# Side-chain preferences of a nanobody modelled against a pyridoxal-phosphate dependent enzyme

## The target and its site

The target was a bacterial pyridoxal-phosphate dependent enzyme, represented by a sequence that may cover only one domain. Its site consisted of strands and neighbouring helices and loops, with hydrophobic side chains lying among charged ones.

Target sequence: GVITASAGNHAQGVAFSSARLGVKSLIVMPKATADVKVDAVRGFGGEVLLHGANFDEAKPKATELAQQQGFTWVPPFDHPMVIA

Starting nanobody (VHH) sequence: QVQLVESGGGLVQTGGSLRLSCAASGRTDSISNIGWFRQAPGKEREFVSSIILSIGFRFYANSVKGRFTISRDNAKNTVYLQMNSLKAEDTAVYYCAAAIRRLSFEDGPDYWDYWGQGTQVTVSS

In silico complex, binder last:
Amino acid sequence: GVITASAGNHAQGVAFSSARLGVKSLIVMPKATADVKVDAVRGFGGEVLLHGANFDEAKPKATELAQQQGFTWVPPFDHPMVIA
Amino acid sequence: QVQLVESGGGLVQTGGSLRLSCAASGRTDSISNIGWFRQAPGKEREFVSSIILSIGFRFYANSVKGRFTISRDNAKNTVYLQMNSLKAEDTAVYYCAAAIRRLSFEDGPDYWDYWGQGTQVTVSS
Repeated sequence: GVITASAGNHAQGVAFSSARLGVKSLIVMPKATADVKVDAVRGFGGEVLLHGANFDEAKPKATELAQQQGFTWVPPFDHPMVIA
Repeated sequence: QVQLVESGGGLVQTGGSLRLSCAASGRTDSISNIGWFRQAPGKEREFVSSIILSIGFRFYANSVKGRFTISRDNAKNTVYLQMNSLKAEDTAVYYCAAAIRRLSFEDGPDYWDYWGQGTQVTVSS
């Protein structure tokens, strides 16, 4: 399976692609992430874990879980070219 | 609409083992995550372990890693917590909880939708 941390388009893309490949996905998002964003990822077949006050806290949890669960870490985009 | 019933608590000596059960009934097809919390006297309820039912991912608080194991029996809508190498610090009321929408294992009751009544675990020296 795969794990990433994101609340935007990257999260949806990972969930969609993983579902098409028959691979399980877990997306770690900040606690305050809007329900509509959580629901969108779940609609693509991804599972969502809420953690941290912001992305800087969610990301380390996601990488920790990837190591603990033996899943592939999929890094998010770090540049502002990612469309919100 | 979801009922959770814990069982398996009791008195055990330090170093011993217990297995807790959480049986879910009612609208169980909506449950995404089942977890365990515990509350010692005078302390806040703290996260122990959880399992995401759809994908089988398991999570543990640092204080129980390597000693506790969460598992499920899909046929019976039952989640288990195997507690080994018990310490006095593990003494608490253990609660089963279920989430139907969002997962958060660190934030306490605000992010979990249903709770059981609790089962007492007492570890004596």

Residues were numbered sequentially along each chain, without an antibody numbering scheme. All structures and outcomes were computed, so every comparison rested on prediction and none on an assay.

In the starting model, the binder engaged mainly through its CDR2 and CDR3 loops. In CDR2, I52, S54 and I55 gathered around target E47, while F57 and F59 covered hydrophobic surface that included target L26, L65 and F71. In CDR3, L103 formed a backbone-to-backbone hydrogen bond with target L50, and E106 and D107 formed salt bridges with target K61 and K31, respectively. Each mutant was made from, and compared with, the best design up to that point, called the baseline.

## CDR2 and the surface around target L26

Relative to the starting baseline, S32V/F57Y/D107P weakened the predicted association with the target. Binder S32, in CDR1, had only grazed target R42 and E47, whereas F57 had rested against target I3, L26 and F71, and D107 had paired with target K31. The mutant could not be placed reliably. A hydroxyl added at a hydrophobic patch or the loss of the salt bridge could have contributed, but the substitutions were not separated.

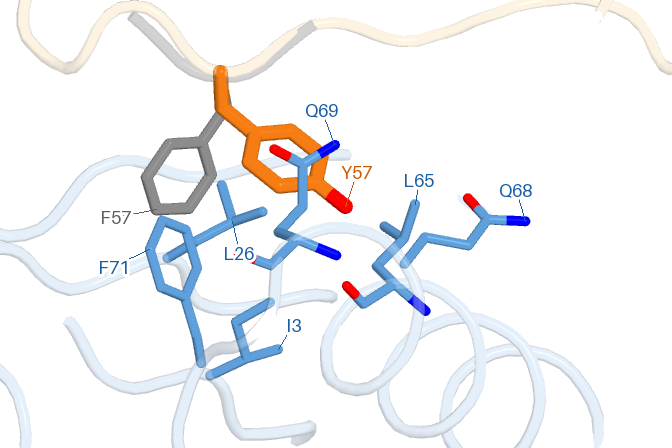
Binder F57Y near target I3, L26 and F71, with the mutant laid onto the earlier pose and the old side chain gray, the new one orange and target residues blue. These views use one predicted model apiece and draw its polar contacts as dashes; the discussion ignores those that don't recur across predictions.

With I55V/F105E, predicted binding came out weaker than for the baseline. Binder I55 had contacted target K24 and E47 and made a backbone hydrogen bond to K24, while F105 in CDR3 had lain against target L49 and K61. The substitutions shortened one hydrophobic side chain and replaced the other with an acid. No dependable arrangement of the complex emerged to show which change mattered.

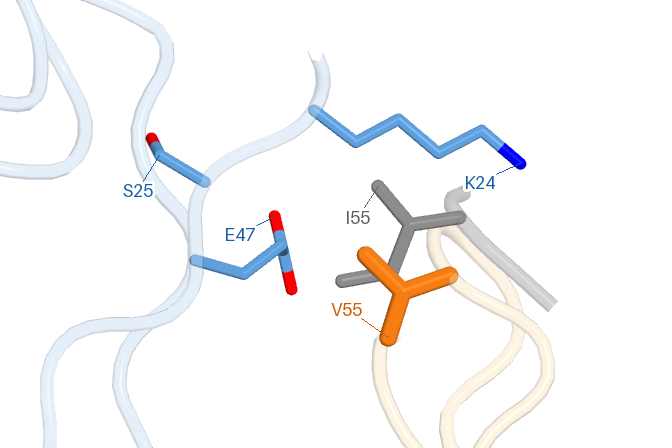
Binder I55V beside target K24, S25 and E47.

Judged against the baseline, the F57W/R102F mutant's predicted hold on the target was looser. Binder F57 had occupied the patch around target L26, and R102 in CDR3 had leaned on target V38 and L50. The mutant's position was uncertain, so its new contacts were unknown. The larger ring at binder position 57 or the new ring at 102 may have fitted poorly despite the hydrophobic surroundings.

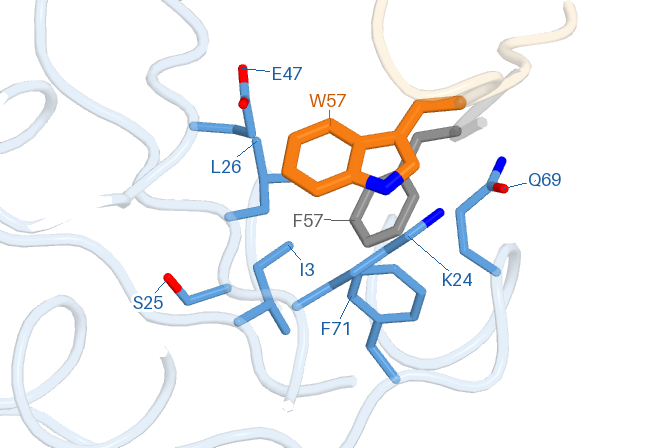
Binder F57W with target residues including I3, L26, Q69 and F71.

After I55V alone, the modelled interface was plausibly less stable, and the starting design remained the baseline. Valine is one methylene group shorter than isoleucine, so in this setting it may have preserved the contacts with target K24 and E47 less well, although no reliable model confirmed this. The earlier result for I55V/F105E therefore could not be blamed on F105E.

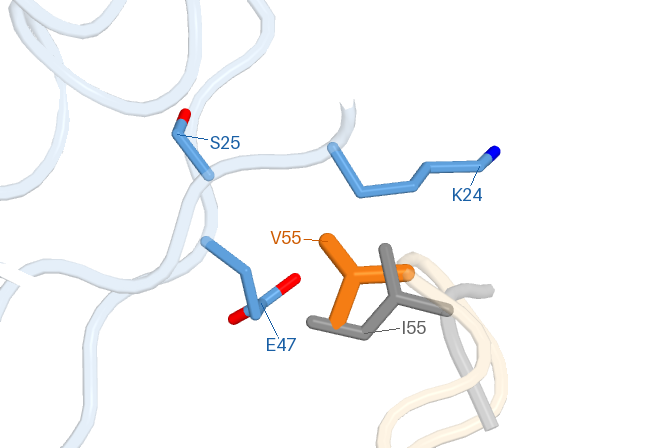
Binder I55V shown against target K24, S25 and E47.

Relative to the baseline, I55V/F57V strengthened the predicted association, and both substitutions were carried forward. Binder V55 gave up the contacts with target K24 but kept target E47 and reached F71. Binder V57 retained target L26 and F71 and exchanged I3 for Q69. Because I55V alone had been unfavorable, F57V accounted for the reversal, perhaps by making room for both valines around target F71. F57V was not tested by itself.

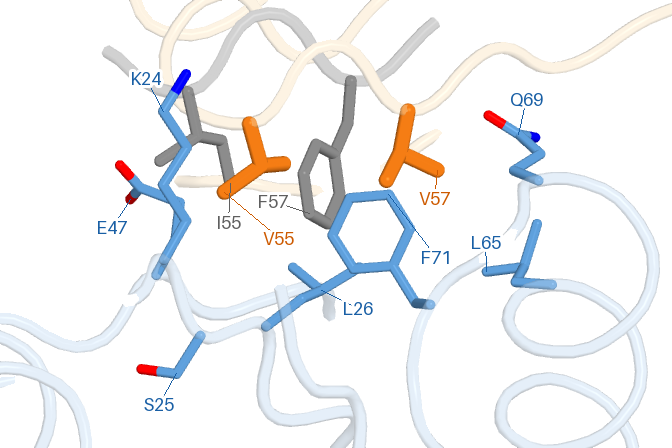
Binder F57V and I55V with target residues including L26, E47, Q69 and F71.

## Loop positions facing target R42, E47 and K31

With G56S/R101S, computed binding came out weaker than for the new baseline. Binder position 56 in CDR2 only brushed target Q69, and position 101 in CDR3 only brushed target R42, both before and after. The neighbouring binder V57, however, lost its packing against target Q69. Glycine permits backbone conformations that serine disfavors, so an altered CDR2 shape was one possible cause.

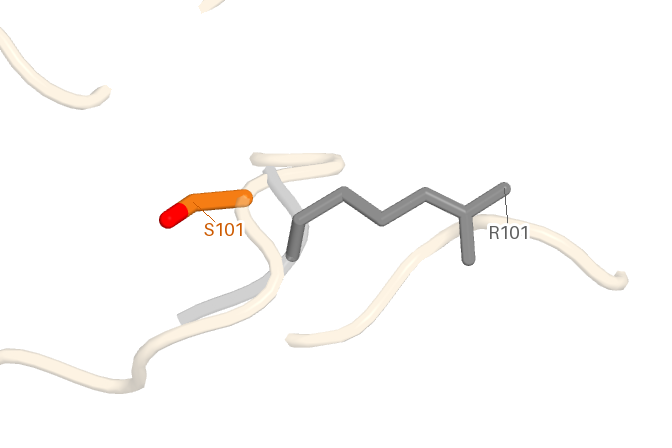
Binder R101S, with no target residue close enough to be drawn.

Against the baseline, the S54G/R58G/D107G mutant's predicted hold was far looser. Binder S54 had hydrogen-bonded to target E47, R58 had made a backbone hydrogen bond to target Q69, and D107 had formed a salt bridge with target K31. No trustworthy placement was obtained. Removing the hydroxyl and carboxylate while making both loops more flexible may have combined to produce the large loss.

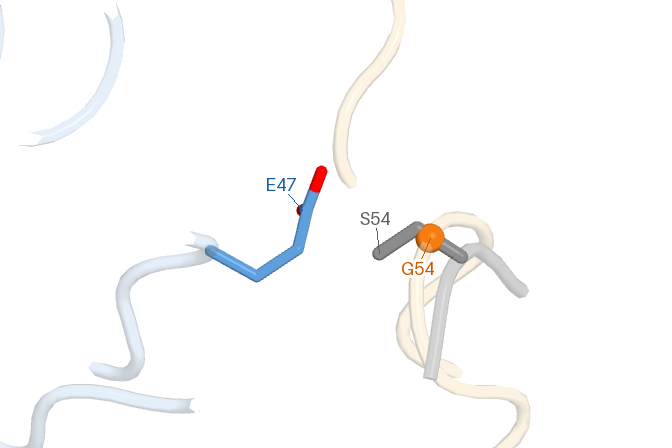
Binder S54G next to target E47.

The computed interface after G56S/R101G was plausibly less stable. Both binder positions again remained at the margins, near target Q69 and R42, and binder S54 even gained a backbone hydrogen bond to target K24. The contacts did not explain the result. G56S had now appeared in two unfavorable mutants, though always alongside a substitution of binder R101.

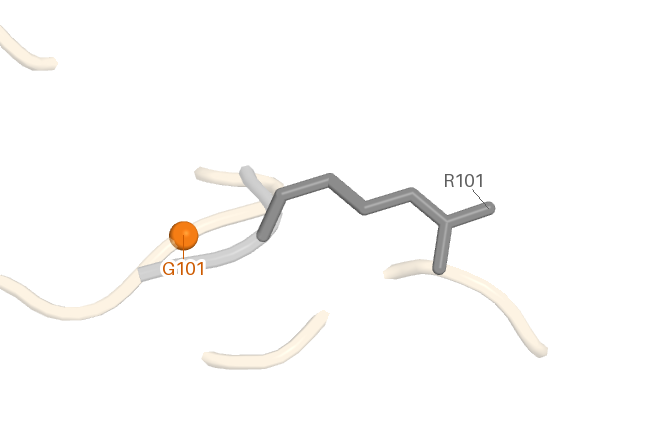
Binder R101G, which has no target residue near enough to show.

Relative to the baseline, V55P/F59E/D107N greatly weakened the predicted association. Binder V55 had sat against target E47 and F71, F59 had covered target L49 and L65, and D107 had paired with target K31. The mutant's binding geometry was unresolved. A proline constraint in CDR2, a carboxylate facing leucines and a neutralized salt-bridge partner were all possible penalties.

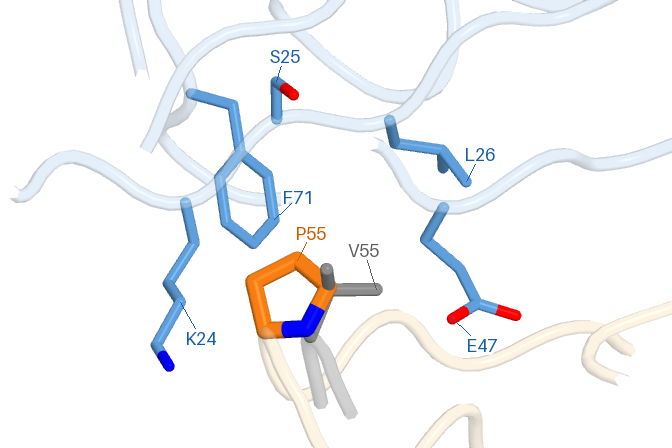
Binder V55P with target residues including K24, E47 and F71.

With F105I/D107N, modelled binding came out weaker than for the baseline, which still carried only I55V/F57V. Binder I105 lay against target K61 as phenylalanine had, but N107 lost the salt bridge to target K31 and found no lasting replacement. Binder V55 also lost contact with target E47. The missing charge pair was a reasonable explanation, although F105I could have contributed.

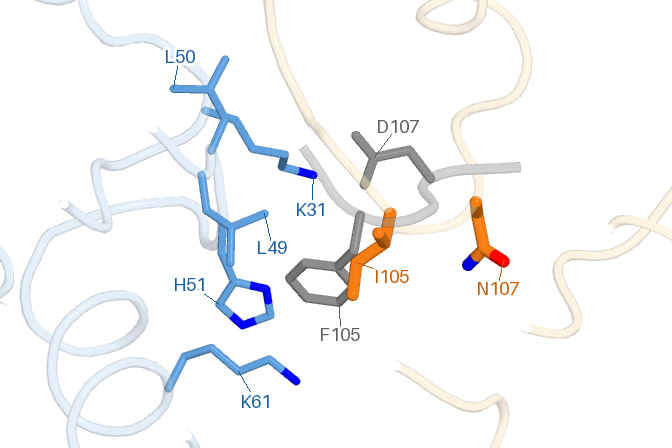
Binder F105I and D107N with target residues including K31, L49 and K61.

## The strand around target L49 and the nearby lysines

Judged against the baseline, the S32F mutant's predicted hold was firmer, and it became the new baseline. Binder S32 in CDR1 had made no persistent contact, whereas F32 reached target E47 and L49. The larger, hydrophobic ring probably helped by covering strand surface that serine could not reach. The gain came even though binder F59 lost contact with target L49 and binder D107 lost its salt bridge to target K31.

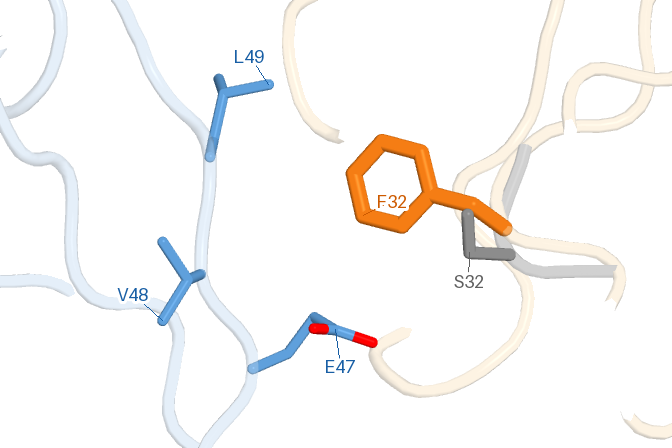
Binder S32F beside target E47, V48 and L49.

After I34M/F105E/E106D, the predicted interface was plausibly less stable. Binder position 34 in CDR1 stayed out of regular contact. Binder F105 had by then only skimmed target L49 and L50, and E105 formed a salt bridge with target K61. However, the shorter D106 lost the salt bridge to target K31 that E106 made in this baseline. Packing of binder F32 on target L49 and of binder L103 on target L50 also disappeared, and these losses may have outweighed the new pair.

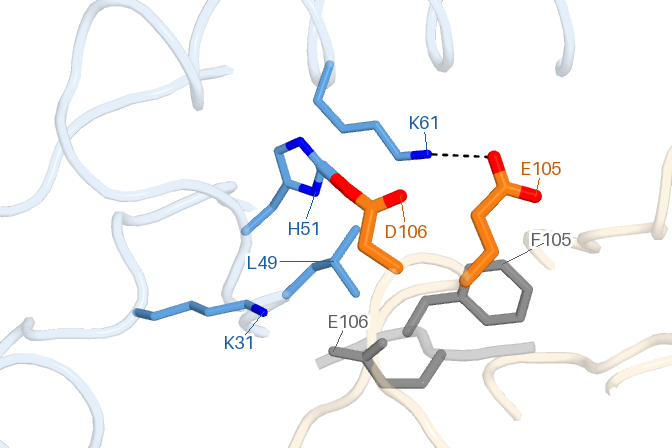
Binder F105E and E106D with target K31, L49, H51 and K61.

Relative to the baseline, V55Y/E106Q sharply weakened the computed association. Binder V55 had nestled against target K24 and E47, and E106 had paired with target K31. The mutant could not be positioned with confidence. Tyrosine may have been too bulky for the CDR2 site, and glutamine lacked the charge for a salt bridge, but neither effect was isolated.

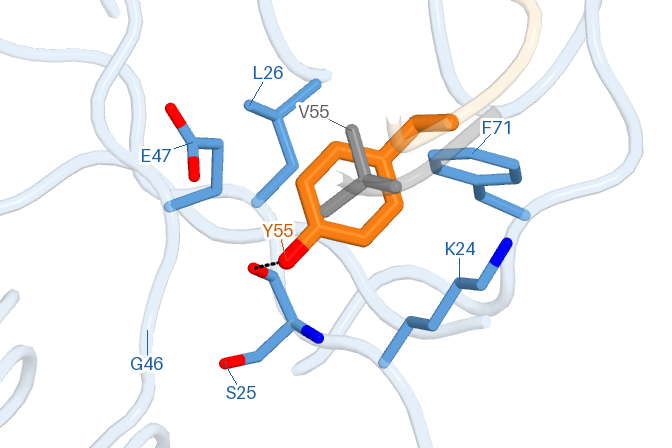
Binder V55Y with target residues including K24, L26, E47 and F71.

With V55I/R58T/F105D, predicted binding came out weaker than for the baseline. Binder I55 regained its backbone hydrogen bond to target K24 and extended its packing to target S25, L26 and F71. Binder T58 preserved the backbone hydrogen bond to target Q69, and D105 replaced a marginal contact with a salt bridge to target K61. These apparently favorable contacts did not account for the outcome.

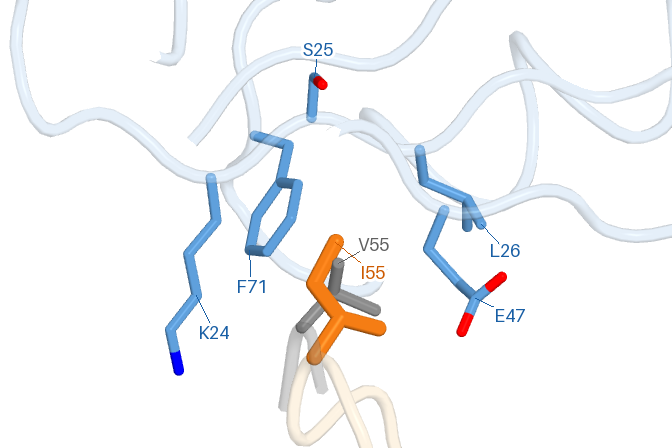
Binder V55I among target K24, S25, L26, E47 and F71.

## CDR3 and the surface around target L50

Compared with the baseline, the D29F/R58T/R102P mutant's modelled hold was firmer, and all three substitutions were kept. Binder position 29 in CDR1 had no consistent contact in either form, and T58 maintained the backbone hydrogen bond to target Q69. Binder R102 had no longer been in steady contact, whereas P102 lay against target L50 and formed a backbone-to-backbone hydrogen bond with it. Proline may have held CDR3 in a shape that presented its carbonyl to the strand, although its contribution was not separated from the others.

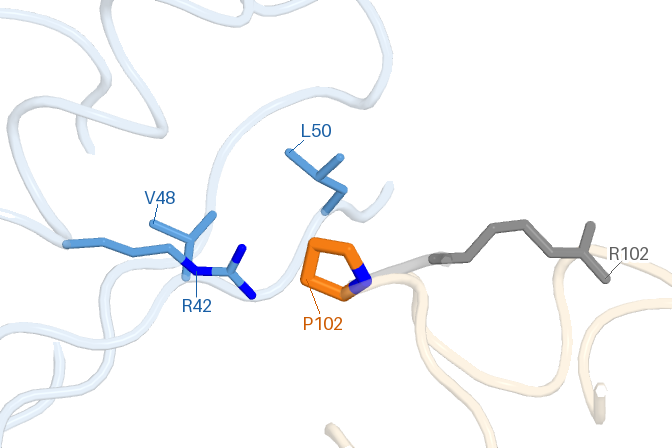
Binder R102P near target R42, V48 and L50, with the old binder laid onto the new pose.

The predicted interface after A99R/R101S/F105E was plausibly more stable, and this mutant became the baseline. None of these CDR3 positions had been in sustained contact. Afterwards, binder R99 still was not, S101 grazed target R42, and E105 formed a salt bridge with target K61.

The binder also shifted on the target. Its I52 gained contact with target E47 and its F59 with target L49, while its F32 left both residues and its S54 lost a backbone hydrogen bond to target K24. Binder framework residue R72 came close to the like-charged target K24. The new salt bridge and the repacking may both have helped, but F105E could not take sole credit, having also appeared in unfavorable combinations.

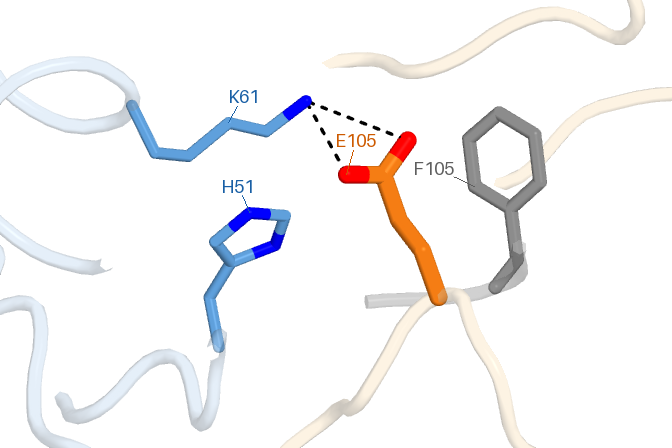
Binder F105E beside target H51 and K61.

Relative to the baseline, E106D/D107N greatly weakened the predicted association. Binder D106 retained the salt bridge to target K31, and N107 lost only a glancing contact with that lysine. These small changes did not explain the size of the effect. A shorter reach and less negative charge near target K31 may have mattered more than the contacts suggested.

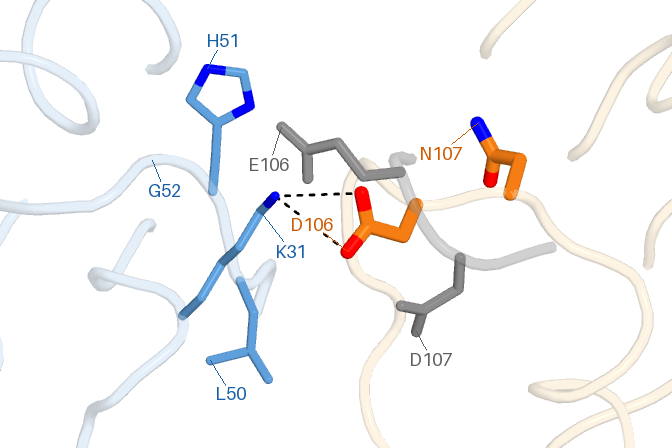
Binder E106D and D107N with target K31, L50, H51 and G52.

With T58P/L103R, computed binding came out far weaker than for the baseline. Binder P58 touched target Q69 but lost the backbone hydrogen bond, consistent with proline lacking an amide hydrogen. Binder R103 formed a salt bridge with target D35 and lay against target L50, but gave up leucine's packing on target L49 and its backbone pairing with L50. Binder P102 lost its packing on target L50, S104 lost its hydrogen bond to that residue's backbone, and V57 left target L26. Disruption of both loops probably outweighed the new salt bridge and a new hydrogen bond between binder E105 and target H51.

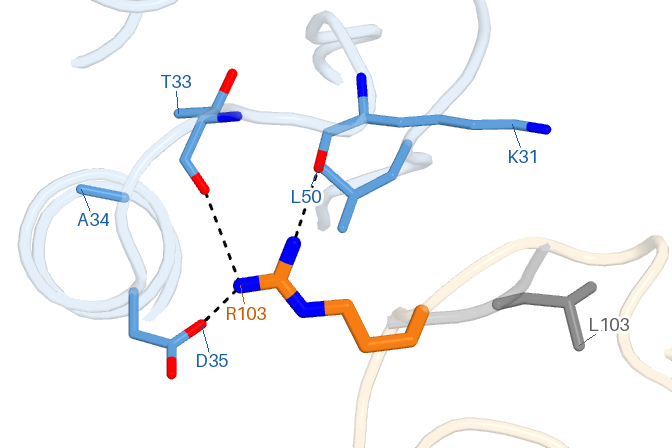
Binder L103R near target K31, D35 and L50, with the old binder laid onto the new pose.

## The interface as a whole

The best design carried D29F/S32F/I55V/F57V/R58T/A99R/R101S/R102P/F105E. Its predicted binding was far better than that of the starting design, and its interface was modelled with confidence.

Final sequence: QVQLVESGGGLVQTGGSLRLSCAASGRTFSIFNIGWFRQAPGKEREFVSSIILSVGVTFYANSVKGRFTISRDNAKNTVYLQMNSLKAEDTAVYYCAARISPLSEEDGPDYWDYWGQGTQVTVSS

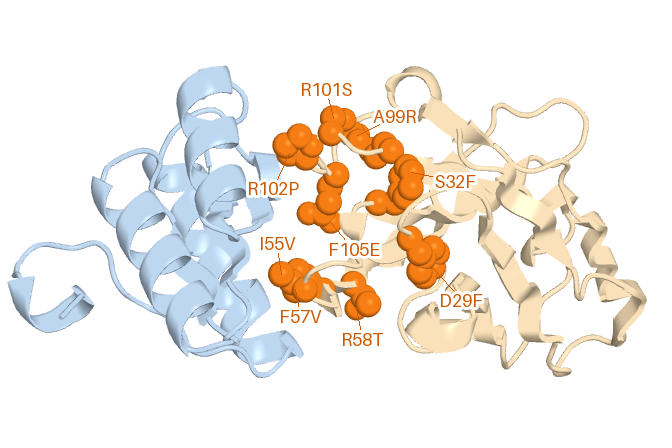
The whole final complex, with the target pale blue, the binder pale orange and side chains that differ from the start shown as orange spheres.

The predictions favored a CDR3 that lay along the target strand at L49 and L50. Binder P102 contacted target V38, R42, V48 and L50, the hydrophobic L103 covered target L49 and paired with the L50 backbone, and the small, polar S104 hydrogen-bonded to that backbone. Binder I100 added a backbone hydrogen bond to target R42. Glutamates at binder positions 105 and 106 met target K61 and K31, respectively.

In CDR2, the predictions favored valines at positions 55 and 57 together, with V57 on target L26, Q69 and F71. The binder's hydrophobic I52 and hydroxyl-bearing S54 engaged target E47, its aromatic F59 covered target L49 and L65, and either arginine or threonine at its position 58 supplied the backbone hydrogen bond to target Q69. Binder F32 helped when introduced, although its contacts did not persist into the final pose.

The predictions disfavored mutants with large aromatics introduced at binder positions 55 or 57, proline at 55 or 58, serine at 56, charge at 59 or 103, a shortened or neutralized E106, or loss of D107. These substitutions were tested only in combinations, so each warning remained an inference. Overall, the models favored compact hydrophobic packing and intact backbone hydrogen bonds, with acidic side chains facing target K31 and K61.